Mutating an antibody Fv against cytochrome c-550

The starting design is an antibody Fv whose VH and VL loops sit across a patch of helices and loops on cytochrome c-550 from Paenibacillus.

Target sequence: MKWTKWTAVILIAIAVAGCGSKAEPNGLEASGSTISKEEVAENTIYKSNCLSCHGAQLEGNMGPALSTIGAKKSKDEIVQIIEDGKGRMSGFKNRLKEEEIHSLAEWLADKK

Starting design: VH: EVQLVESGGGLVQPGGSLRLSCAASGFTINYYSIHWVRQAPGKGLEWVAAIFANLGQTYYADSVKGRFTISADTSKNTAYLQMNSLRAEDTAVYYCSRFDNKPNGTVWGQGTLVTVSS VL: DIQMTQSPSSLSASVGDRVTITCRASQDTDGNFAWYQQKPGKAPKLLIYSASSLQSGVPSRFSGSRSGTDFTLTISSLQPEDFATYYCQQTDWFSVTFGQGTKVEIK

Predicted starting complex, target first:
Amino acid sequence: MKWTKWTAVILIAIAVAGCGSKAEPNGLEASGSTISKEEVAENTIYKSNCLSCHGAQLEGNMGPALSTIGAKKSKDEIVQIIEDGKGRMSGFKNRLKEEEIHSLAEWLADKK
Amino acid sequence: EVQLVESGGGLVQPGGSLRLSCAASGFTINYYSIHWVRQAPGKGLEWVAAIFANLGQTYYADSVKGRFTISADTSKNTAYLQMNSLRAEDTAVYYCSRFDNKPNGTVWGQGTLVTVSS
Amino acid sequence: DIQMTQSPSSLSASVGDRVTITCRASQDTDGNFAWYQQKPGKAPKLLIYSASSLQSGVPSRFSGSRSGTDFTLTISSLQPEDFATYYCQQTDWFSVTFGQGTKVEIK
């Protein structure tokens, strides 16, 4: 009886081995989707200005993750943060053109 | 295959200067921060400096500010630590490091020994 | 600046013991938290990143956890090769802070 349960637990544990990727990996949709390196690499403004602190897949590094920032902040709020900075993040209004900041903010606002 | 290799350590007298190099391979330093971390004999790890080459930004620990300069040559994929006005308390193994918040994202060099002694 | 208070500064334990090392950060940051192992004459080796994620190739007896500003490294069953000094690390945008280290000695 214990051994039968142990054998079943081992099979369940193998299925749960995807726990880091989802306990039931049969179509659970990750909100905000996994952000590909290729998508991020195509955003040259992000790559050149943001990636070293926020990560090659928006996962965070020296600074916080941005992978779901659009669920927390509007485009206009993101524009203001990029322009003026926040906390230890310096502002970019003297470094990037207005249209570059708005394009970056639009792109980030889509990350939910 | 991602590596950092330090060089340039040695024996130097107090008040002297030394330049350390950190050669990167397997990745491009443009898109990462590169850090120097030192460890005095029998002591813990002490962060020294950082460079964000893409941003042109450098940062220093208070203990080295004004004496040390971190720089990068992205065409050589190499960071440098220029150490001036060296003191006995600067004696340490100097590591260069990349910190990245993912599997295999963090890289340390082997370290290079700097000895500041009369 | 962030201060990392690591405890204990040293400990002795037997093979097979559960070992717990703690770090307290003086404040939360937007950065990341890591644990390192260092053996004499070697560079630090990453064990845990993002407070609780196990680095590739690190044995599963190592684990990390977080409660607020309190961070814990656990070795569930100490092995002879685990004799080393352990450091916590926290990043804060442009700077990095290490704990003072914990020397683990095998009885």
């Amino acid at each position: 009886m214990k051994w039968t349960k142990w054998t079943a637990v081992i099979l369940i544990a193998i299925a749960v081995a995807g726990c880091g990727s989802k306990a039931e990996p049969n179509g659970l949709e990750a909100s905000g989707s996994t952000i590909s390196k290729e998508e991020v690499a195509e955003n040259t403004i992000y790559k050149s200005n943001c990636l070293s602190c926020h990560g090659a897949q928006l996962e965070g590094n020296m600074g916080p993750a941005l992978s779901t920032i659009g669920a927390k902040k509007s485009k206009d709020e993101i524009v203001q943060i990029i322009e003026d900075g926040k906390g230890r993040m310096s502002g970019f209004k003297n470094r990037l053109k207005e249209e570059e900041i708005h394009s970056l903010a639009e792109w980030l606002a889509d990350k939910k | 295959e991602v590596q950092l290799v330090e060089s340039g350590g040695g024996l130097v007298q107090p008040g002297g200067s030394l330049r350390l190099s950190c050669a990167a391979s397997g990745f491009t330093i443009n898109y990462y921060s590169i850090h120097w971390v030192r460890q005095a004999p029998g002591k813990g790890l002490e962060w020294v400096a950082a460079i964000f080459a893409n941003l042109g930004q450098t940062y220093y620990a208070d203990s080295v500010k004004g004496r040390f300069t971190i720089s990068a040559d992205t065409s050589k994929n190499t960071a440098y630590l220029q150490m001036n006005s060296l003191r006995a308390e600067d004696t340490a193994v100097y590591y260069c490091s990349r910190f990245d918040n993912k599997p295999n994202g963090t890289v340390w060099g082997q370290g290079t020994l700097v000895t500041v002694s009369s | 600046d962030i201060q990392m208070t690591q405890s204990p500064s040293s400990l002795s334990a037997s093979v097979g013991d559960r070992v717990t090392i703690t770090c307290r950060a003086s404040q939360d940051t937007d950065g990341n938290f890591a644990w390192y192992q260092q053996k004499p004459g070697k560079a630090p080796k990453l064990l845990i990143y993002s407070a609780s994620s196990l680095q590739s190739g690190v044995p599963s007896r190592f684990s990390g956890s977080r409660s607020g500003t309190d961070f814990t490294l656990t070795i569930s069953s100490l092995q002879p090769e685990d004799f080393a000094t352990y450091y916590c690390q926290q990043t804060d945008w442009f700077s990095v802070t290490f704990g003072q280290g914990t020397k683990v000695e095998i009885k």

Binder residues are marked VH or VL and numbered sequentially along each chain; unmarked residues belong to the target. VH Y31 rests on K47, and VH F52 lies against S52, C53 and M62. The third VH loop hydrogen-bonds to N61 and passes near E59 and K37. VL W93 spreads over C53, H54, G63, P64, R88 and M89, while its neighbours VL D92 and VL F94 also meet R88.

All structures and outcomes here are computed predictions, not measurements. Each trial mutates the baseline, meaning the best design so far.

Trial 1 combines VH N104D with VL S95E. VH N104 has no lasting contact with the target, and VL S95 only grazes M62 and R88. Is this version predicted to bind better than the baseline?

Result: No, it is predicted to be a far poorer binder, and the baseline stays. It has no reliable modelled position on the target, so contacts cannot explain the loss, and neither mutation can be singled out.

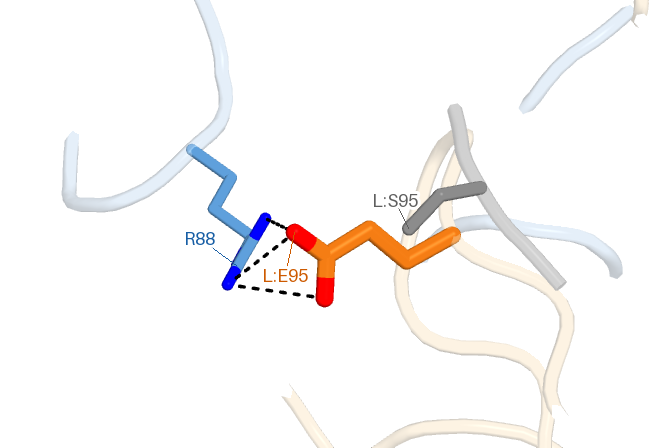
VL S95E near target R88, with the old side chain in gray, the new one in orange and the target in blue. These views use one predicted model apiece and draw its polar contacts as dashes; the text follows the consensus of the predictions, so the two can differ.

Trial 2 makes VL N32Q and VL D92N. VL N32 just reaches N61, while VL D92 lies against R88 with a salt bridge and a backbone hydrogen bond. Does this variant represent an improvement in predicted binding?

Result: Yes, a predicted improvement, and both mutations enter the baseline. VL Q32 now rests against N61. VL N92 gives up the salt bridge but keeps its other contacts with R88. Glutamine's extra carbon may supply useful reach, although the two mutations are not tested apart.

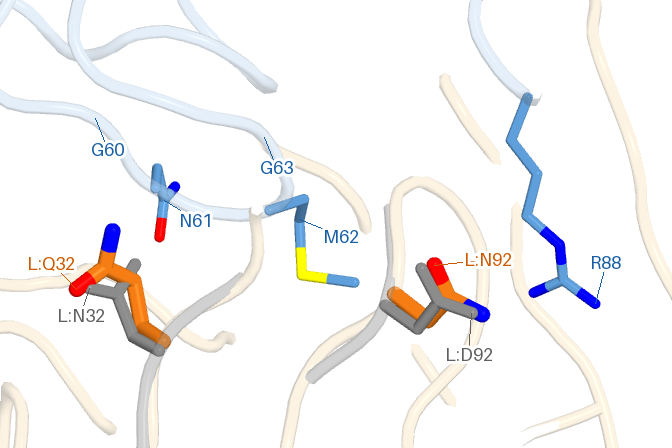
VL D92N and VL N32Q with target G60, N61, M62, G63 and R88.

Trial 3 pairs VH F52H with VL W93A. In this baseline VH F52 lies on S52 and C53. VL W93 covers H54, G63, P64, R88 and M89, and its backbone hydrogen-bonds to that of M62. Would you expect a stronger or weaker binder?

Result: Far weaker in the prediction, with no dependable pose, and both are dropped. Alanine removes a broad aromatic surface and histidine makes a nonpolar contact more polar, so either could contribute.

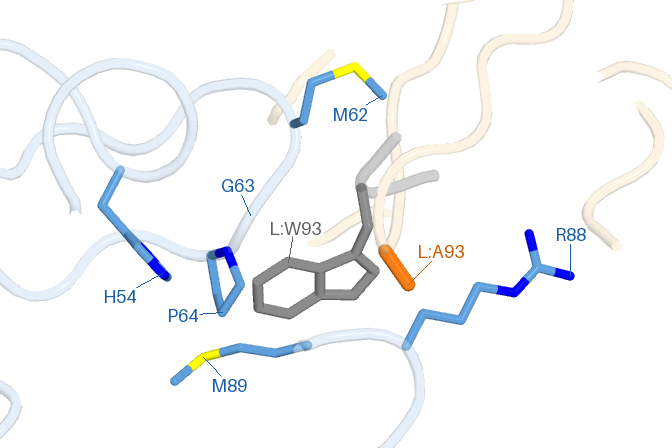
VL W93A with target H54, M62, G63, P64, R88 and M89.

Trial 4 introduces VL S95D and VL V96I. VL S95 now hydrogen-bonds to R88, and VL V96 brushes M62. Can you judge whether the pair makes a better or a worse binder?

Result: A much worse predicted binder, which cannot be placed with confidence and is set aside. Both variants with an acid at VL 95 have fared badly despite the positive R88 nearby. The site may need something small and neutral, but each variant carries a second mutation.

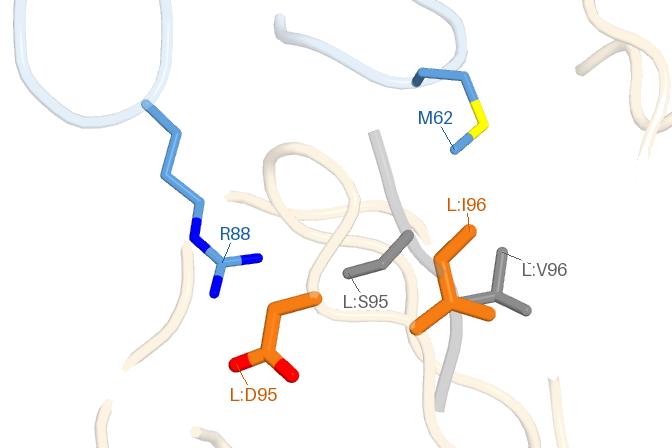
VL S95D and VL V96I, laid onto the earlier design's pose, with target M62 and R88.

Trial 5 makes VH F52L alone, replacing the ring that sits on S52 and C53. Is the leucine version predicted to be a better binder than the baseline?

Result: No, it is predicted to be poorer, so phenylalanine stays. VH L52 keeps S52 but loses C53, and the binder shifts. VL F94 gains a backbone hydrogen bond to R88, but VL N92 loses its hold on that residue and VL D30 leaves P64. The flat ring probably seats the Fv in a way that a smaller, branched side chain cannot.

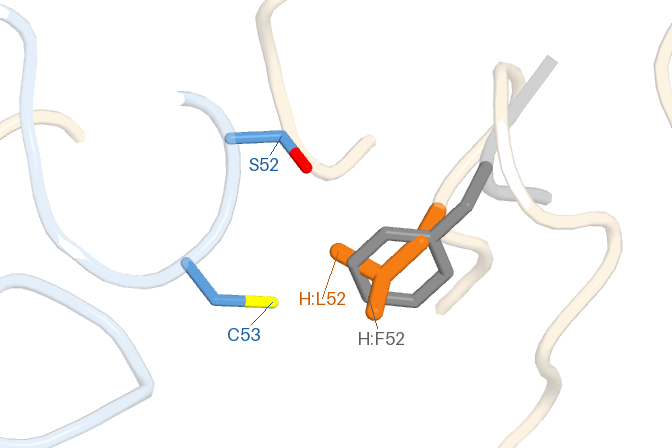
VH F52L with target S52 and C53.

Trial 6 joins VH D100G to VH N104D. VH D100 sits near the similarly charged E59, and VH N104 still has no stable partner. Does this variant improve predicted binding?

Result: Yes, the prediction improves, and both mutations are carried forward. VH G100 only skims N61, and VH D104 makes no consistent contact. The binder resettles, bringing VH Y31 onto S48, VH Y32 onto L51 and VH N101 onto E59. Meanwhile VH L55 leaves N49, and VH N101 loses a backbone hydrogen bond to N61. Relief of repulsion and a more flexible loop are plausible causes, though neither mutation is isolated. That VH N104D is tolerated here adds to the suspicion on VL S95E in trial 1.

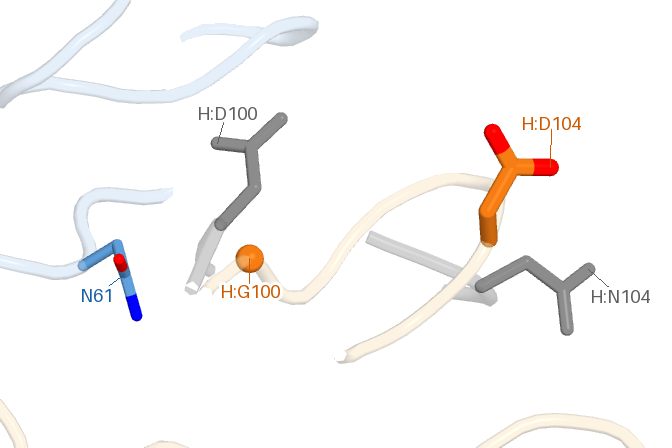
VH D100G and VH N104D with target N61, the old binder laid onto the new pose.

Trial 7 makes VH P103E, where the proline leans on K37. With this mutation, would you expect stronger or weaker binding?

Result: Stronger, as modelled, and this becomes the baseline. VH E103 keeps K37, adds contact with Q57 and hydrogen-bonds to it through the backbone. VH D104 gains a salt bridge with K37 and VH F52 regains S52, while VH K102 loses a backbone hydrogen bond to E59. Replacing proline frees the backbone and restores its NH group, which may improve the loop's fit enough to outweigh placing an acid near E38.

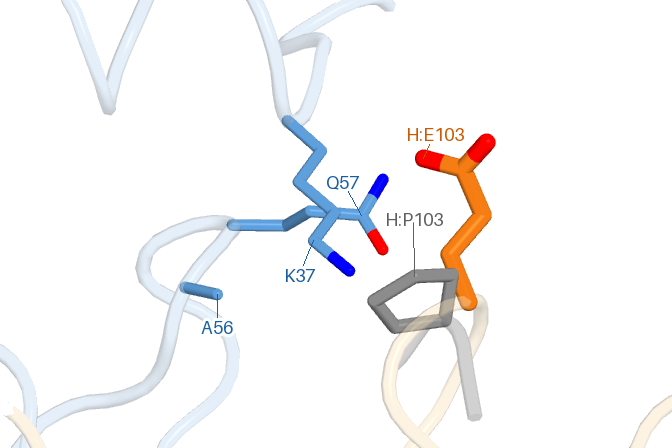
VH P103E with target K37, A56 and Q57.

Trial 8, VL F94Y, adds a hydroxyl to a ring that rests against R88. Does it turn the design into a better or a worse binder?

Result: Neither; predicted binding stays comparable, and the baseline keeps phenylalanine. VL Y94 holds the same contact and adds a hydrogen bond to the backbone of R88. That bond may only repay the cost of taking the hydroxyl out of water.

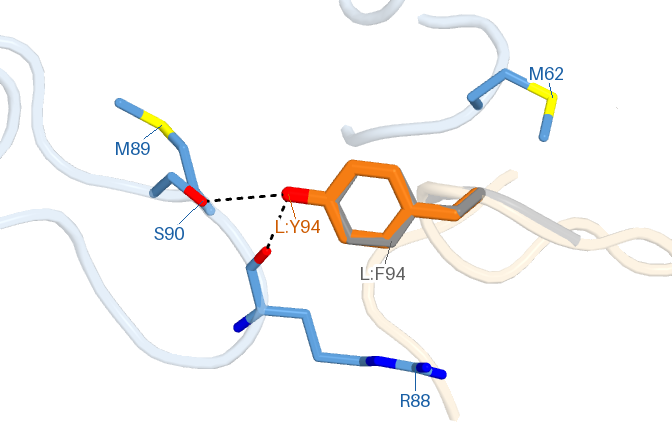
VL F94Y with target M62, R88, M89 and S90.

Trial 9 combines VH N101D and VL D30N. VH N101 lies against E59 and hydrogen-bonds to the backbone of G60, while VL D30 sits on P64. Is this version expected to bind better than the baseline?

Result: No, it is expected to bind far more poorly and is discarded. The pose moves, and VH D101 trades its former contacts for a salt bridge with K37. VL N30 scarcely reaches P64, VH E103 loses its hydrogen bond to Q57, and VL W93 comes off C53. Repulsion from E59 may redirect the VH loop, although the VL mutation could share the blame.

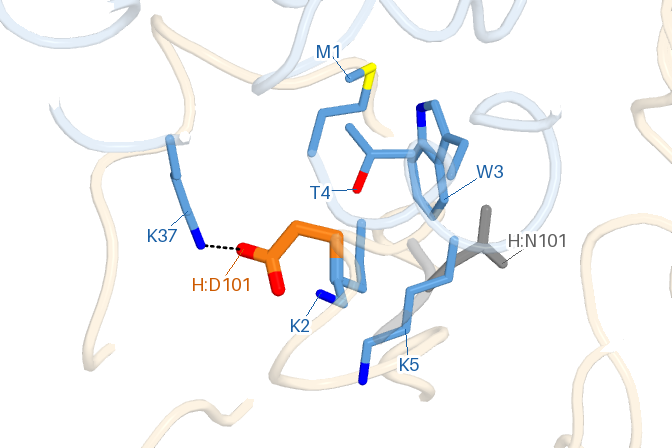
VH N101D with target K37 and M1 through K5, the old binder laid onto the new pose.

Trial 10 makes VH Y31D, at a tyrosine lying across K47 and S48. Does the aspartate variant represent a predicted improvement?

Result: No, a large predicted regression, so tyrosine stays. VH D31 makes only glancing contact with K47, L51 and S52. An acid beside a lysine looks attractive, but this short side chain apparently cannot replace the surface the ring provides.

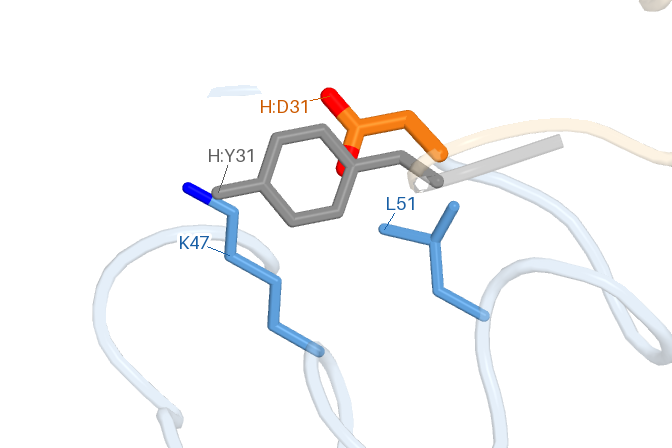
VH Y31D with target K47 and L51, the old binder laid onto the new pose.

Trial 11 pairs VH E103Q with VL F94G. VH E103 touches K37 and Q57, bonds to the latter through its backbone and lies near E38. VL F94 rests on R88. Would you call the likely product a stronger or weaker binder?

Result: Much weaker by prediction, with no trustworthy pose, and neither mutation is kept. Glycine is the more drastic change, stripping a ring from R88 and loosening the loop, but a cost from losing the glutamate's charge cannot be excluded.

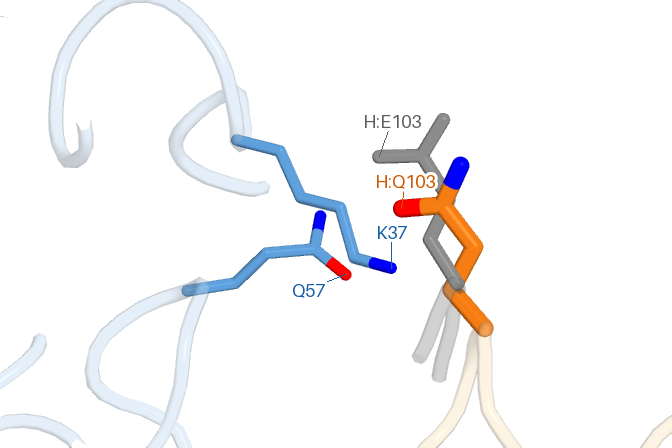
VH E103Q with target K37 and Q57.

Trial 12 makes VH G100Y, where glycine lightly touches N61. Can you tell whether this gives a better or a worse binder?

Result: A far worse predicted binder, so glycine remains. No convincing pose emerges to show why. The loop may lack room for a ring, or need a backbone shape that glycine adopts more easily.

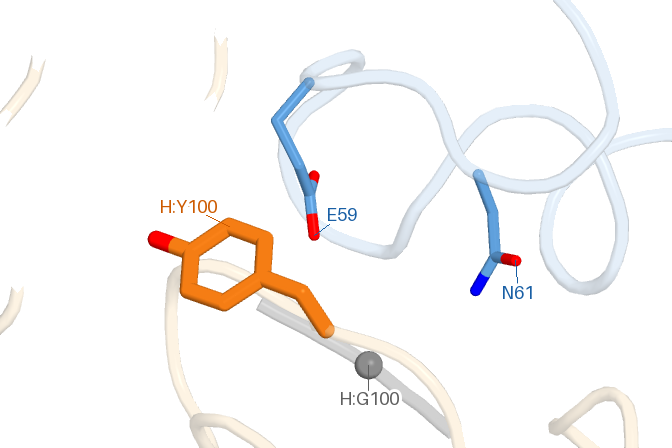
VH G100Y with target E59 and N61.

Trial 13, VH Y31F, removes the hydroxyl from the ring on K47 and S48. Is this version predicted to outdo the baseline?

Result: No, the two are predicted to be on par, and the baseline is unchanged. VH F31 keeps both contacts, suggesting that the ring does the work and the hydroxyl adds little.

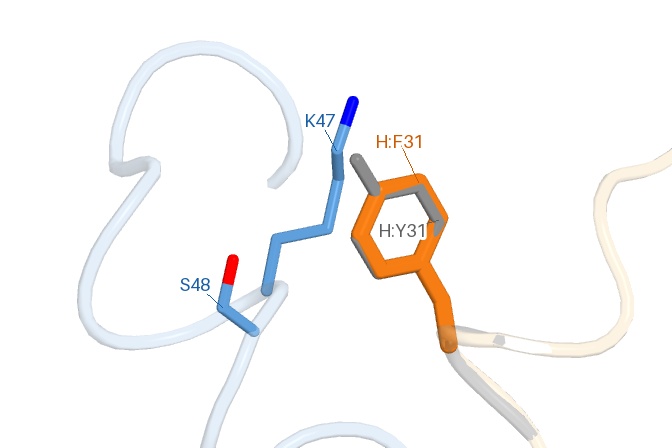
VH Y31F with target K47 and S48.

Trial 14 combines VH Y31I with VH D104N. VH Y31 covers K47 and S48, and VH D104 forms a salt bridge with K37. Does this variant improve modelled binding?

Result: No, modelled binding regresses, and both are rejected. VH I31 keeps K47 and gains a hydrogen bond between its backbone and that of S52, but loses S48. VH N104 holds K37 by a hydrogen bond instead of a salt bridge, and VH E103 loses its backbone bond to Q57. Reduced coverage, the lost charge pair or both could be responsible.

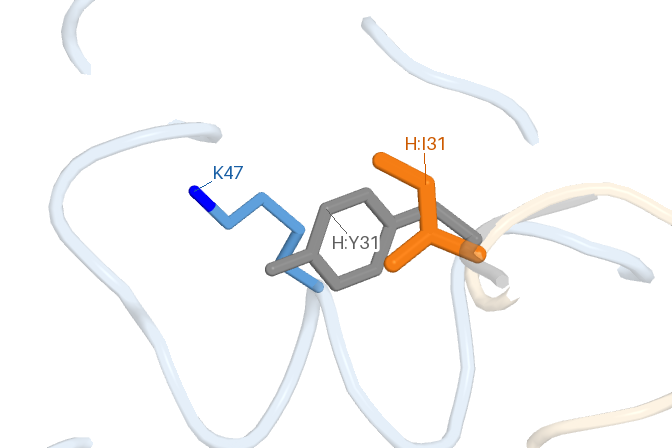
VH Y31I with target K47, the old binder laid onto the new pose.

Trial 15 makes VL T91W. The threonine sits against M62 and hydrogen-bonds to the backbones of N61 and M62. With tryptophan there, would you expect a stronger or weaker binder?

Result: Far weaker, as computed, and threonine stays. VL W91 still touches M62 and hydrogen-bonds to N61, but the bonds to the target backbone disappear and the Fv moves. VH N54 gains a hydrogen bond to S52 and VL W93 settles on M62, while VL D30 loses P64 and VL Q32 loses G60 and G63. The bulky ring probably pushes its neighbours off this target loop.

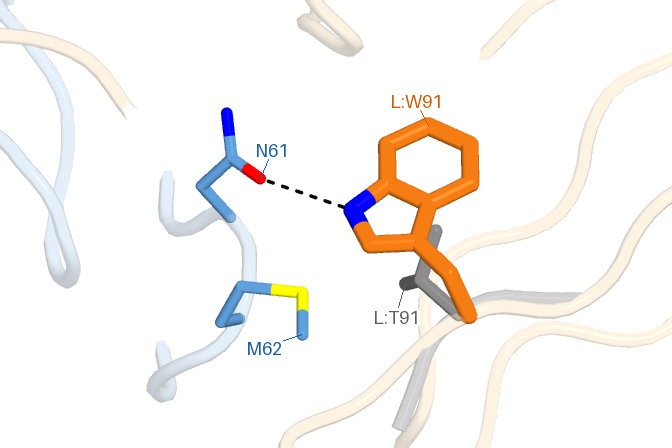
VL T91W with target N61 and M62, the old binder laid onto the new pose.

The best design overall comes from trial 7 and carries VH D100G, VH P103E, VH N104D, VL N32Q and VL D92N. It is predicted to bind far better than the start, with a confidently modelled interface.

Final design: VH: EVQLVESGGGLVQPGGSLRLSCAASGFTINYYSIHWVRQAPGKGLEWVAAIFANLGQTYYADSVKGRFTISADTSKNTAYLQMNSLRAEDTAVYYCSRFGNKEDGTVWGQGTLVTVSS VL: DIQMTQSPSSLSASVGDRVTITCRASQDTDGQFAWYQQKPGKAPKLLIYSASSLQSGVPSRFSGSRSGTDFTLTISSLQPEDFATYYCQQTNWFSVTFGQGTKVEIK

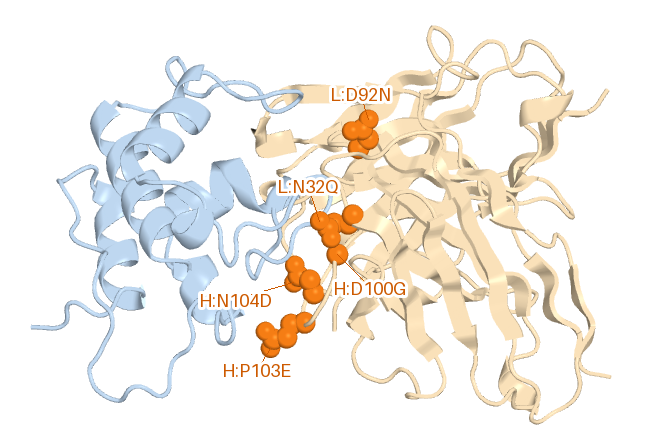
The whole final complex, with the target pale blue, the binder pale orange and side chains that differ from the start as orange spheres.

Against this target, the predictions favor aromatic rings at several sites: tyrosine or phenylalanine at VH 31 for K47 and S48, phenylalanine at VH 52 for S52, C53 and M62, and either ring at VL 94 for R88. Tryptophan at VL 93 spans the surface from C53 to M89, although the VL rings are removed only alongside other mutations.

Along the target loop from E59 to P64, they favor modest polar side chains: threonine at VL 91, glutamine at VL 32 and asparagine at VH 101, all bonding to the target backbone. Neutral asparagine serves at VL 92. The third VH loop fares best with glycine at VH 100, glutamate in place of proline at VH 103, and aspartate at VH 104 facing K37.

The predictions argue against shrinking the aromatic contacts or adding bulk at VH 100 or VL 91. Less certainly, because the evidence comes from paired mutations, they also disfavor acids at VL 95 and VH 101. An added hydrogen bond or salt bridge does not by itself ensure better predicted binding, so check what happens to the contacts around it.